# Side-chain replacements in a minibinder against CsoR

The target is CsoR from Chloroflexota, a copper-sensing transcriptional repressor. Its site is a mostly helical surface toward the C-terminus, where methionine, leucine and isoleucine side chains lie among charged residues.

Target sequence: MAKRSSKVSRGSVRGALLRSAPAPQVQVYLTPEQERALDARLARIEGHLAAVRRMLAEHQDCNSLLVQLAAVKAALNQAIITLLESHMDACIIACAMDEDSRAALEGLKEAMAIVLRKT

The binder is a helical minibinder of 93 residues that meets this site with helices 1, 3 and 4.

Starting design: SSEEERIAIYKEMADFLEGLAGAVLDPEAKEANEQAAKVLRILASLTPEEQAKHLGELQALYLKALKKAVRRMVLTQKGDREKLERVFRRFVN

Predicted complex (target, then binder):
Amino acid sequence: MAKRSSKVSRGSVRGALLRSAPAPQVQVYLTPEQERALDARLARIEGHLAAVRRMLAEHQDCNSLLVQLAAVKAALNQAIITLLESHMDACIIACAMDEDSRAALEGLKEAMAIVLRKT
Amino acid sequence: SSEEERIAIYKEMADFLEGLAGAVLDPEAKEANEQAAKVLRILASLTPEEQAKHLGELQALYLKALKKAVRRMVLTQKGDREKLERVFRRFVN
């Protein structure tokens, strides 16, 4: 960290980056545990997809590729569910602690709306 | 006030779960959604002090029902999914 900013003598540049936040909105943050779990799941999906690309390069048959692609799709759906469940947990905690409950609910609604806009 | 807003949120969530109960065909899932909605309406009628005494039990039931509904929405085949999607759209809009 300190090494990355060894030349960070430009306070104005650093300050500008810190102040260029978007319009105020509610964000639901994952716990460190939830973040690690989601990242591990995504890493497994990356590896699975890479393996499918190798199968394609090896000219494995179409049905074998379709089975693997269906499995990758299922794994992505589980990742989506995991992320939405994290949102629901955060919303319930906010309601229980009487902290920004409306903002938490609207964040959950936005997340659900994103998933509903599938094609 | 934060109390009024929390009560409104519980009622919105209860309305959502009641909608889901009307959209699912599985009797067990229907009953689970109905029970979770009933719990939320009870929670909305309690004072903050009373809510705190029972919150853990109420949260567990609600979260279980809601997570099941989200899983069904994401994983359900297109035909059965249309009713669920309409309930979700009403809730998010």

All structures and effects on binding described here are computed from modelled complexes, and none is measured. Each trial makes one replacement in the working design, the best variant up to that point, and is compared with it.

## The helix 3 face

Trial 1, L55I, leaves predicted binding about the same. The binder's L55 has no steady contact with the target, and isoleucine only grazes target A96. A change of branching at the margin of the site probably buries little new surface. The working design keeps leucine.

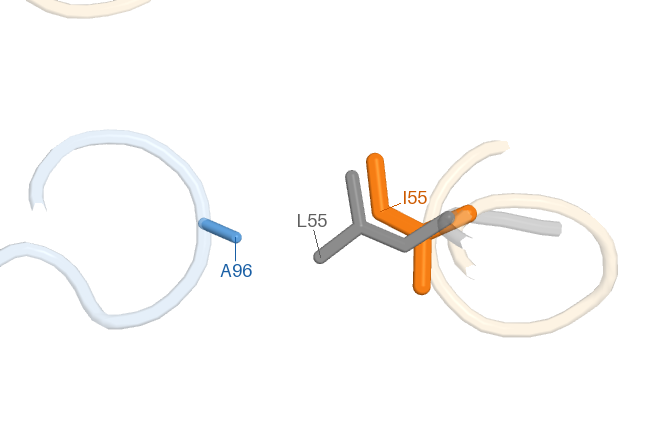
L55I is shown beside target A96, with the old side chain in gray, the new one in orange and the target residue in blue. Each close-up shows one of several predicted models, with close polar atoms joined by dashes; the discussion ignores those that don't recur across predictions.

In trial 2, L66I has a neutral predicted effect and is set aside. Both side chains rest against target M88, a flexible, nonpolar partner that seems to accept either shape. Elsewhere, binder L63 gains contact with target D89, while binder V92 loses target A113.

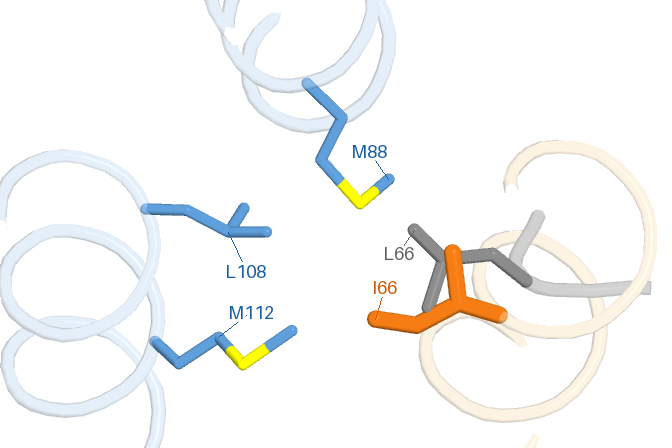
L66I is shown with target M88, L108 and M112.

R71L, in trial 3, makes no appreciable difference to predicted binding. The arginine hydrogen-bonds to target Q78, forms a salt bridge with target E85 and lies against target I81. Leucine keeps only the I81 contact. Binder M13 also gains target L108, while binder E5 and F91 lose target R102 and K109, respectively. The polar contacts of R71 appear dispensable, but without a gain the arginine stays.

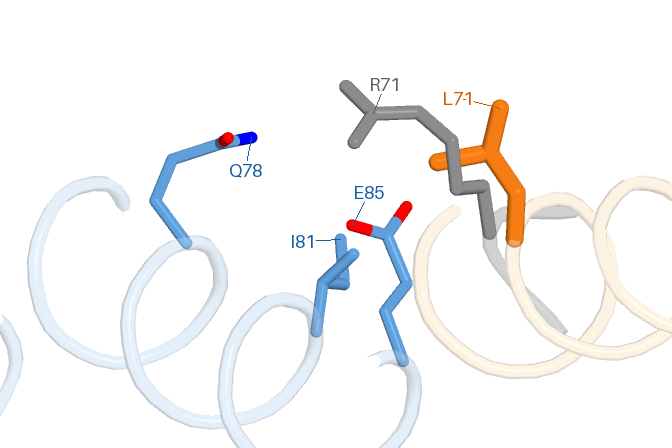
R71L is shown with target Q78, I81 and E85.

## Helix 1, helix 4 and the tail

Trial 4 makes E85I in binder helix 4, and predicted binding holds level. The glutamate brushes target L116, whereas isoleucine makes no consistent target contact. A nonpolar side chain presumably offers little without a surface to cover, and the replacement is not kept.

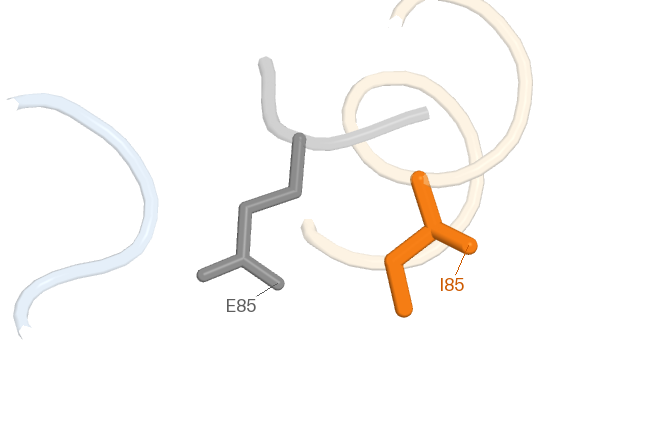
E85I is shown with the old binder laid onto the new pose and no target residue near enough to draw.

In trial 5, E12W is predicted to weaken binding. From helix 1, binder E12 forms salt bridges with target R102 and K109. With tryptophan, the binder cannot be placed reliably, so its new contacts are unknown. A bulky, neutral ring is probably a poor substitute for a carboxylate between these basic side chains. E12 stays.

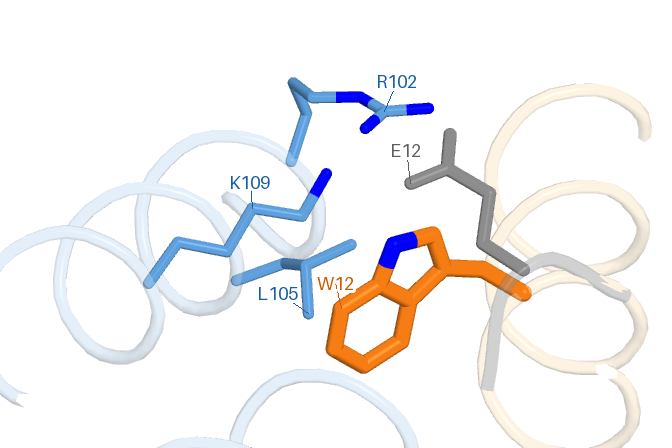
E12W is shown with target R102, L105 and K109, with the variant laid onto the earlier design's pose.

Predicted binding is essentially unchanged by V92I in trial 6. In the binder's C-terminal tail, valine and isoleucine both nestle against target K109, M112 and A113. The extra carbon reaches no new partner, and the working design retains valine.

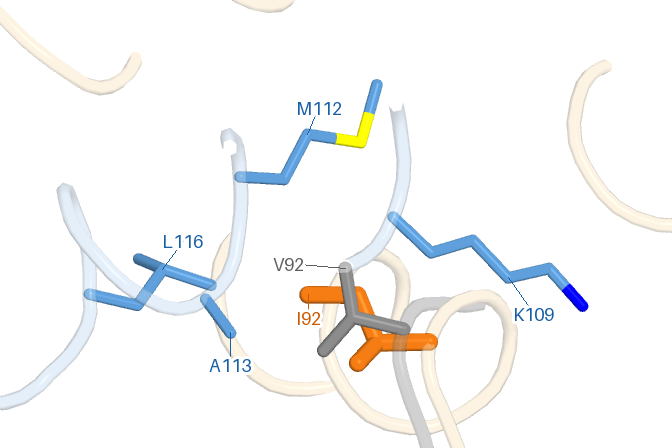
V92I is shown with target K109, M112, A113 and L116.

Trial 7 is R81W, and the predicted effect is negative. Binder R81, in helix 4, has no steady target contact in the working design, yet the variant's position on the target becomes uncertain. The contacts do not explain this. The large ring may disturb the start of the helix or crowd the nearby target surface. Arginine is retained.

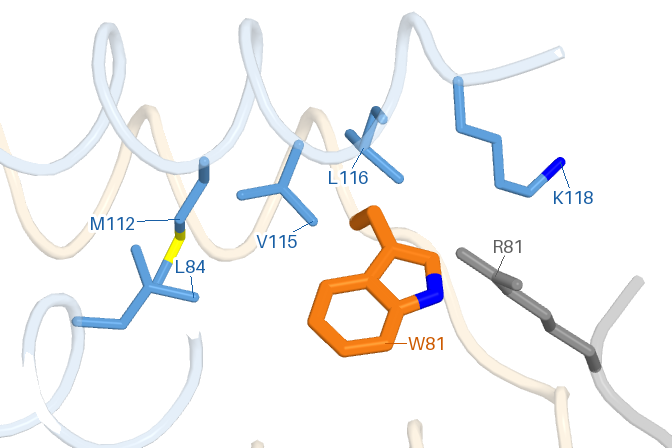
R81W is shown with target L84, M112, V115, L116 and K118, with the variant laid onto the earlier design's pose.

In trial 8, L17Y is predicted to strengthen binding greatly. Binder L17, in helix 1, makes no lasting contact with the target, but the longer tyrosine reaches target M112. Aromatic rings pair well with methionine's polarizable sulfur, which may account for part of the gain.

The change also spreads across the interface. Binder V70 meets target M112, binder M13 gains target K109 as binder F91 loses it, and binder E85 forms a salt bridge with target R117. This suggests that the binder settles differently on the site. Y17 enters the working design.

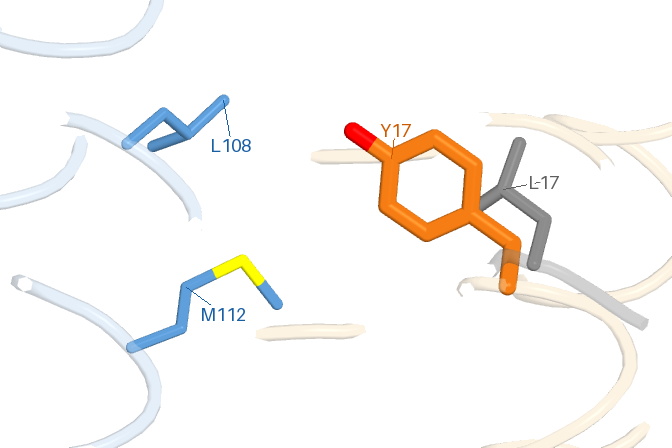
L17Y is shown with target L108 and M112, with the old binder laid onto the new pose.

## Helix 3 opposite target M88 and I92

Q59I, in trial 9, has a negative predicted effect. Binder Q59 lies against target I92 in the working design, and isoleucine does the same, so the contacts leave the loss unexplained. A side chain branched close to the backbone may fit less well than flexible glutamine, even beside a nonpolar partner. Q59 stays.

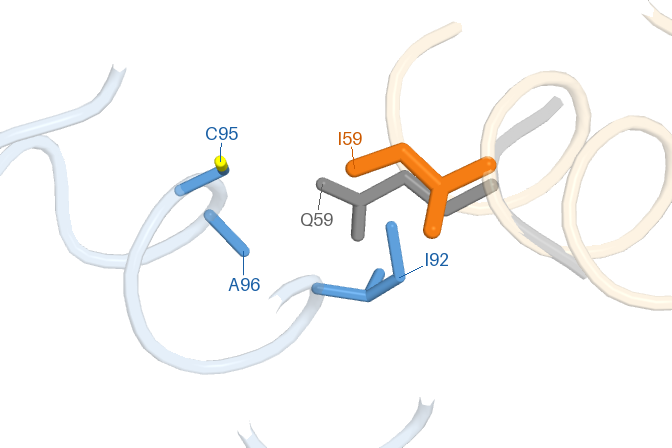
Q59I is shown with target I92, C95 and A96.

Trial 10 makes L66A, which is predicted to strengthen binding. Binder L66 touches target M88 and M112, and alanine keeps only M88. Along helix 1, binder Y10, E12 and M13 gain target C95, L105 and C91, respectively. Meanwhile, binder R6 loses its salt bridge to target D98, binder M13 leaves target K109, and binder Y17 leaves target M112.

Isoleucine, the same size as leucine, is neutral here in trial 2, so reduced bulk may be what lets helix 1 sit better. That trial lacks Y17, however, and the benefit of alanine could depend on the tyrosine. A66 is carried forward.

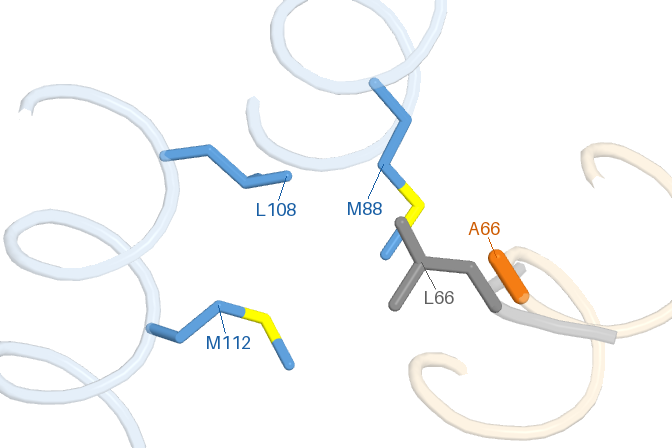
L66A is shown with target M88, L108 and M112.

## The tail and the end of helix 3

N93R, in trial 11, does not noticeably shift predicted binding. At the binder's last position, asparagine and arginine both only skim target E106. The opposite charges form no salt bridge, perhaps because the chain end is mobile and exposed to water. The replacement is dropped.

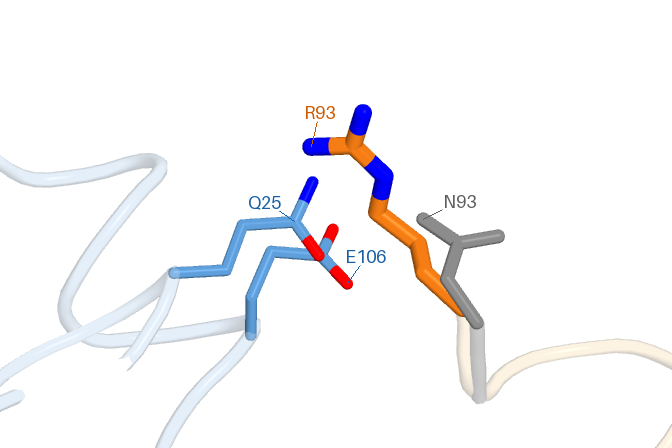
N93R is shown with target Q25 and E106.

In trial 12, the predicted effect of L75F is neutral. Binder L75, at the end of helix 3, contacts target I81. Phenylalanine keeps that contact and extends to target A74 and N77, and the salt bridge from binder R6 to target D98 returns. The wider footprint may be too peripheral to matter, and leucine stays.

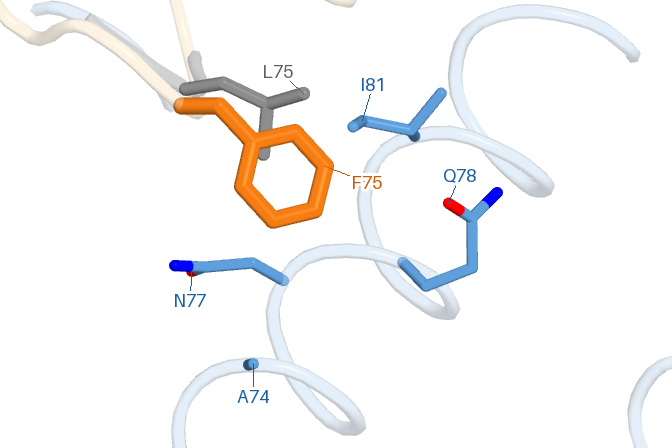
L75F is shown with target A74, N77, Q78 and I81.

Trial 13, N93D, leaves predicted binding much as it is. Aspartate loses the asparagine's faint contact with target E106. With neutral, positive and negative side chains faring alike, this binder position seems to contribute little. N93 is retained.

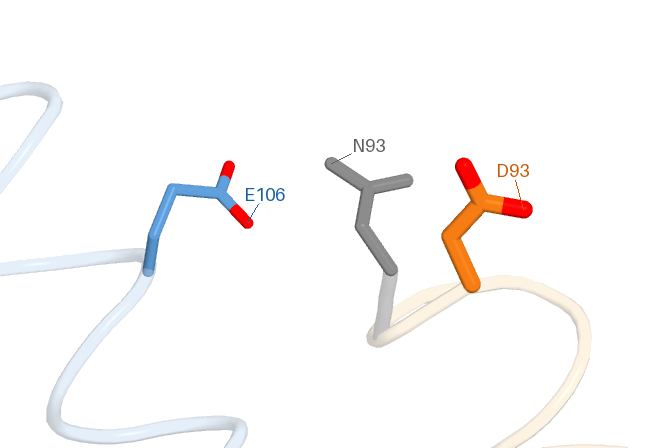
N93D is shown with target E106.

## Helix 4 and the loop before it

For E85D in trial 14, the prediction is essentially flat. Binder E85 both leans against target R117 and forms a salt bridge with it. The shorter aspartate preserves the bridge but gives up the packing, which suggests that glutamate's extra length adds little. The working design keeps E85.

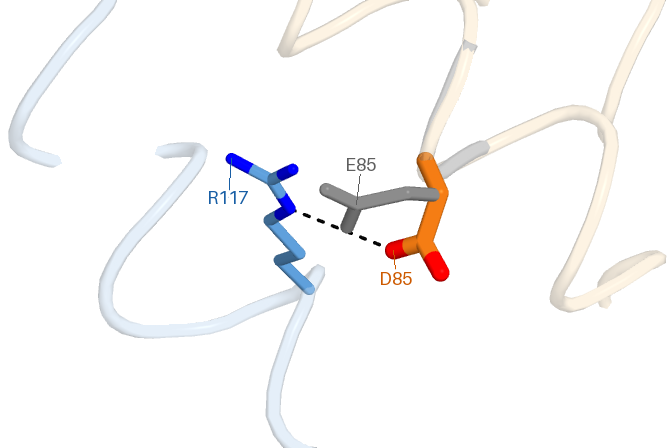
E85D is shown with target R117, with the old binder laid onto the new pose.

Trial 15 is G79L, and the predicted effect is positive. Binder G79, in the loop before helix 4, has no steady target contact, and leucine itself only grazes target L116. Its neighbours engage more firmly: binder R81 hydrogen-bonds to the backbone of target L116, and binder L84 settles against the same residue, while binder V74 loses target N77. Replacing flexible glycine may steady the loop and position the start of helix 4. L79 joins the working design.

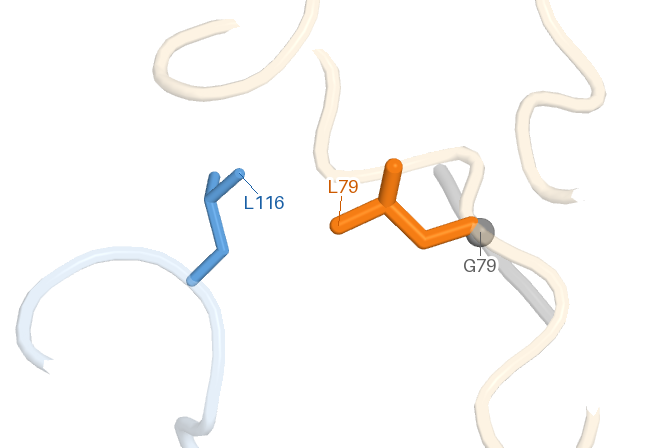
G79L is shown with target L116.

R89W, in trial 16, is predicted neither to strengthen nor to weaken binding. Both side chains make only glancing contact with target R117 from helix 4. Binder E85 gains packing with that arginine, and binder R90 pairs with target E106 but approaches the like charge of target K109. Binder F91 loses its backbone hydrogen bond to target K109, and binder V92 loses target K109 and E110. These changes may cancel out, and R89 stays.

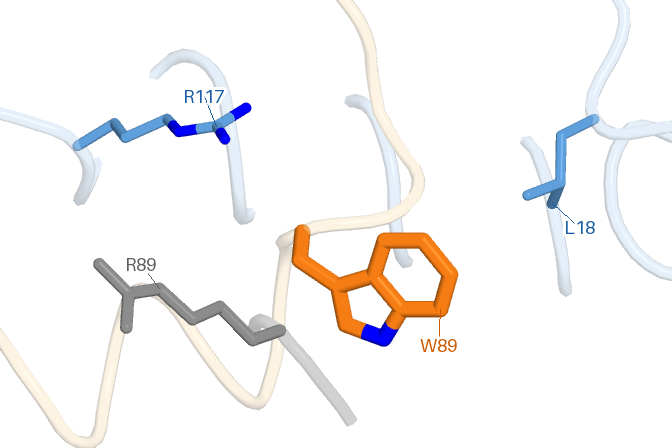
R89W is shown with target L18 and R117.

In trial 17, L79M has no clear predicted effect. Methionine lies more fully against target L116 than leucine does, and binder V74 regains target N77. The similar outcomes suggest that replacing glycine in this loop matters more than the side chain's own contact. Leucine is kept.

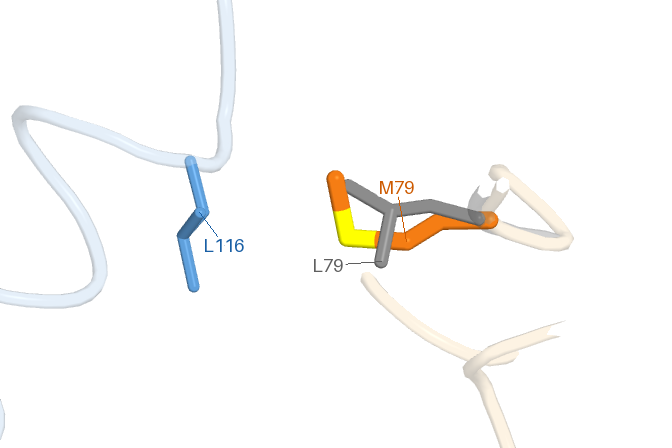
L79M is shown with target L116.

## The whole interface

The best design overall carries L17Y, L66A and G79L. It is predicted to bind far more strongly than the starting design, and its interface is modelled with confidence.

Final design: SSEEERIAIYKEMADFYEGLAGAVLDPEAKEANEQAAKVLRILASLTPEEQAKHLGELQALYLKAAKKAVRRMVLTQKLDREKLERVFRRFVN

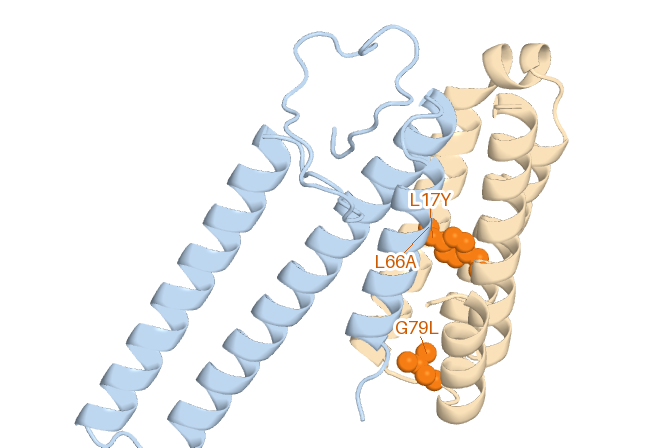
The final complex is shown with the target in pale blue, the binder in pale orange and the side chains that differ from the start as orange spheres.

The predictions favor a binder that covers the target's nonpolar strip with matching side chains. On helix 3, binder Y62, L63, A66 and V70 cover target I92, M88 and L84, while binder V74 and L75 meet target I81. On helix 1, binder I9, M13 and F16 span target L105 and M112. Binder M73, L84 and F88 gather around target L116. Complementary charges border this core: binder E5 and E12 face target R102, with E12 also reaching target K109, and binder K67, R71 and E85 pair with target D89, E85 and R117, respectively.

Within that frame, the predictions favor an aromatic tyrosine at binder position 17, a small side chain at 66 alongside it, and leucine or methionine over glycine at 79. Each gain comes with contact changes elsewhere, so the fit of whole helices seems to matter as much as any direct contact. The replacements to avoid are tryptophan in place of the binder's acidic E12 or basic R81, and isoleucine in place of Q59. Extra bulk at 75, 89 or 92 and added charge at 93 bring no predicted benefit.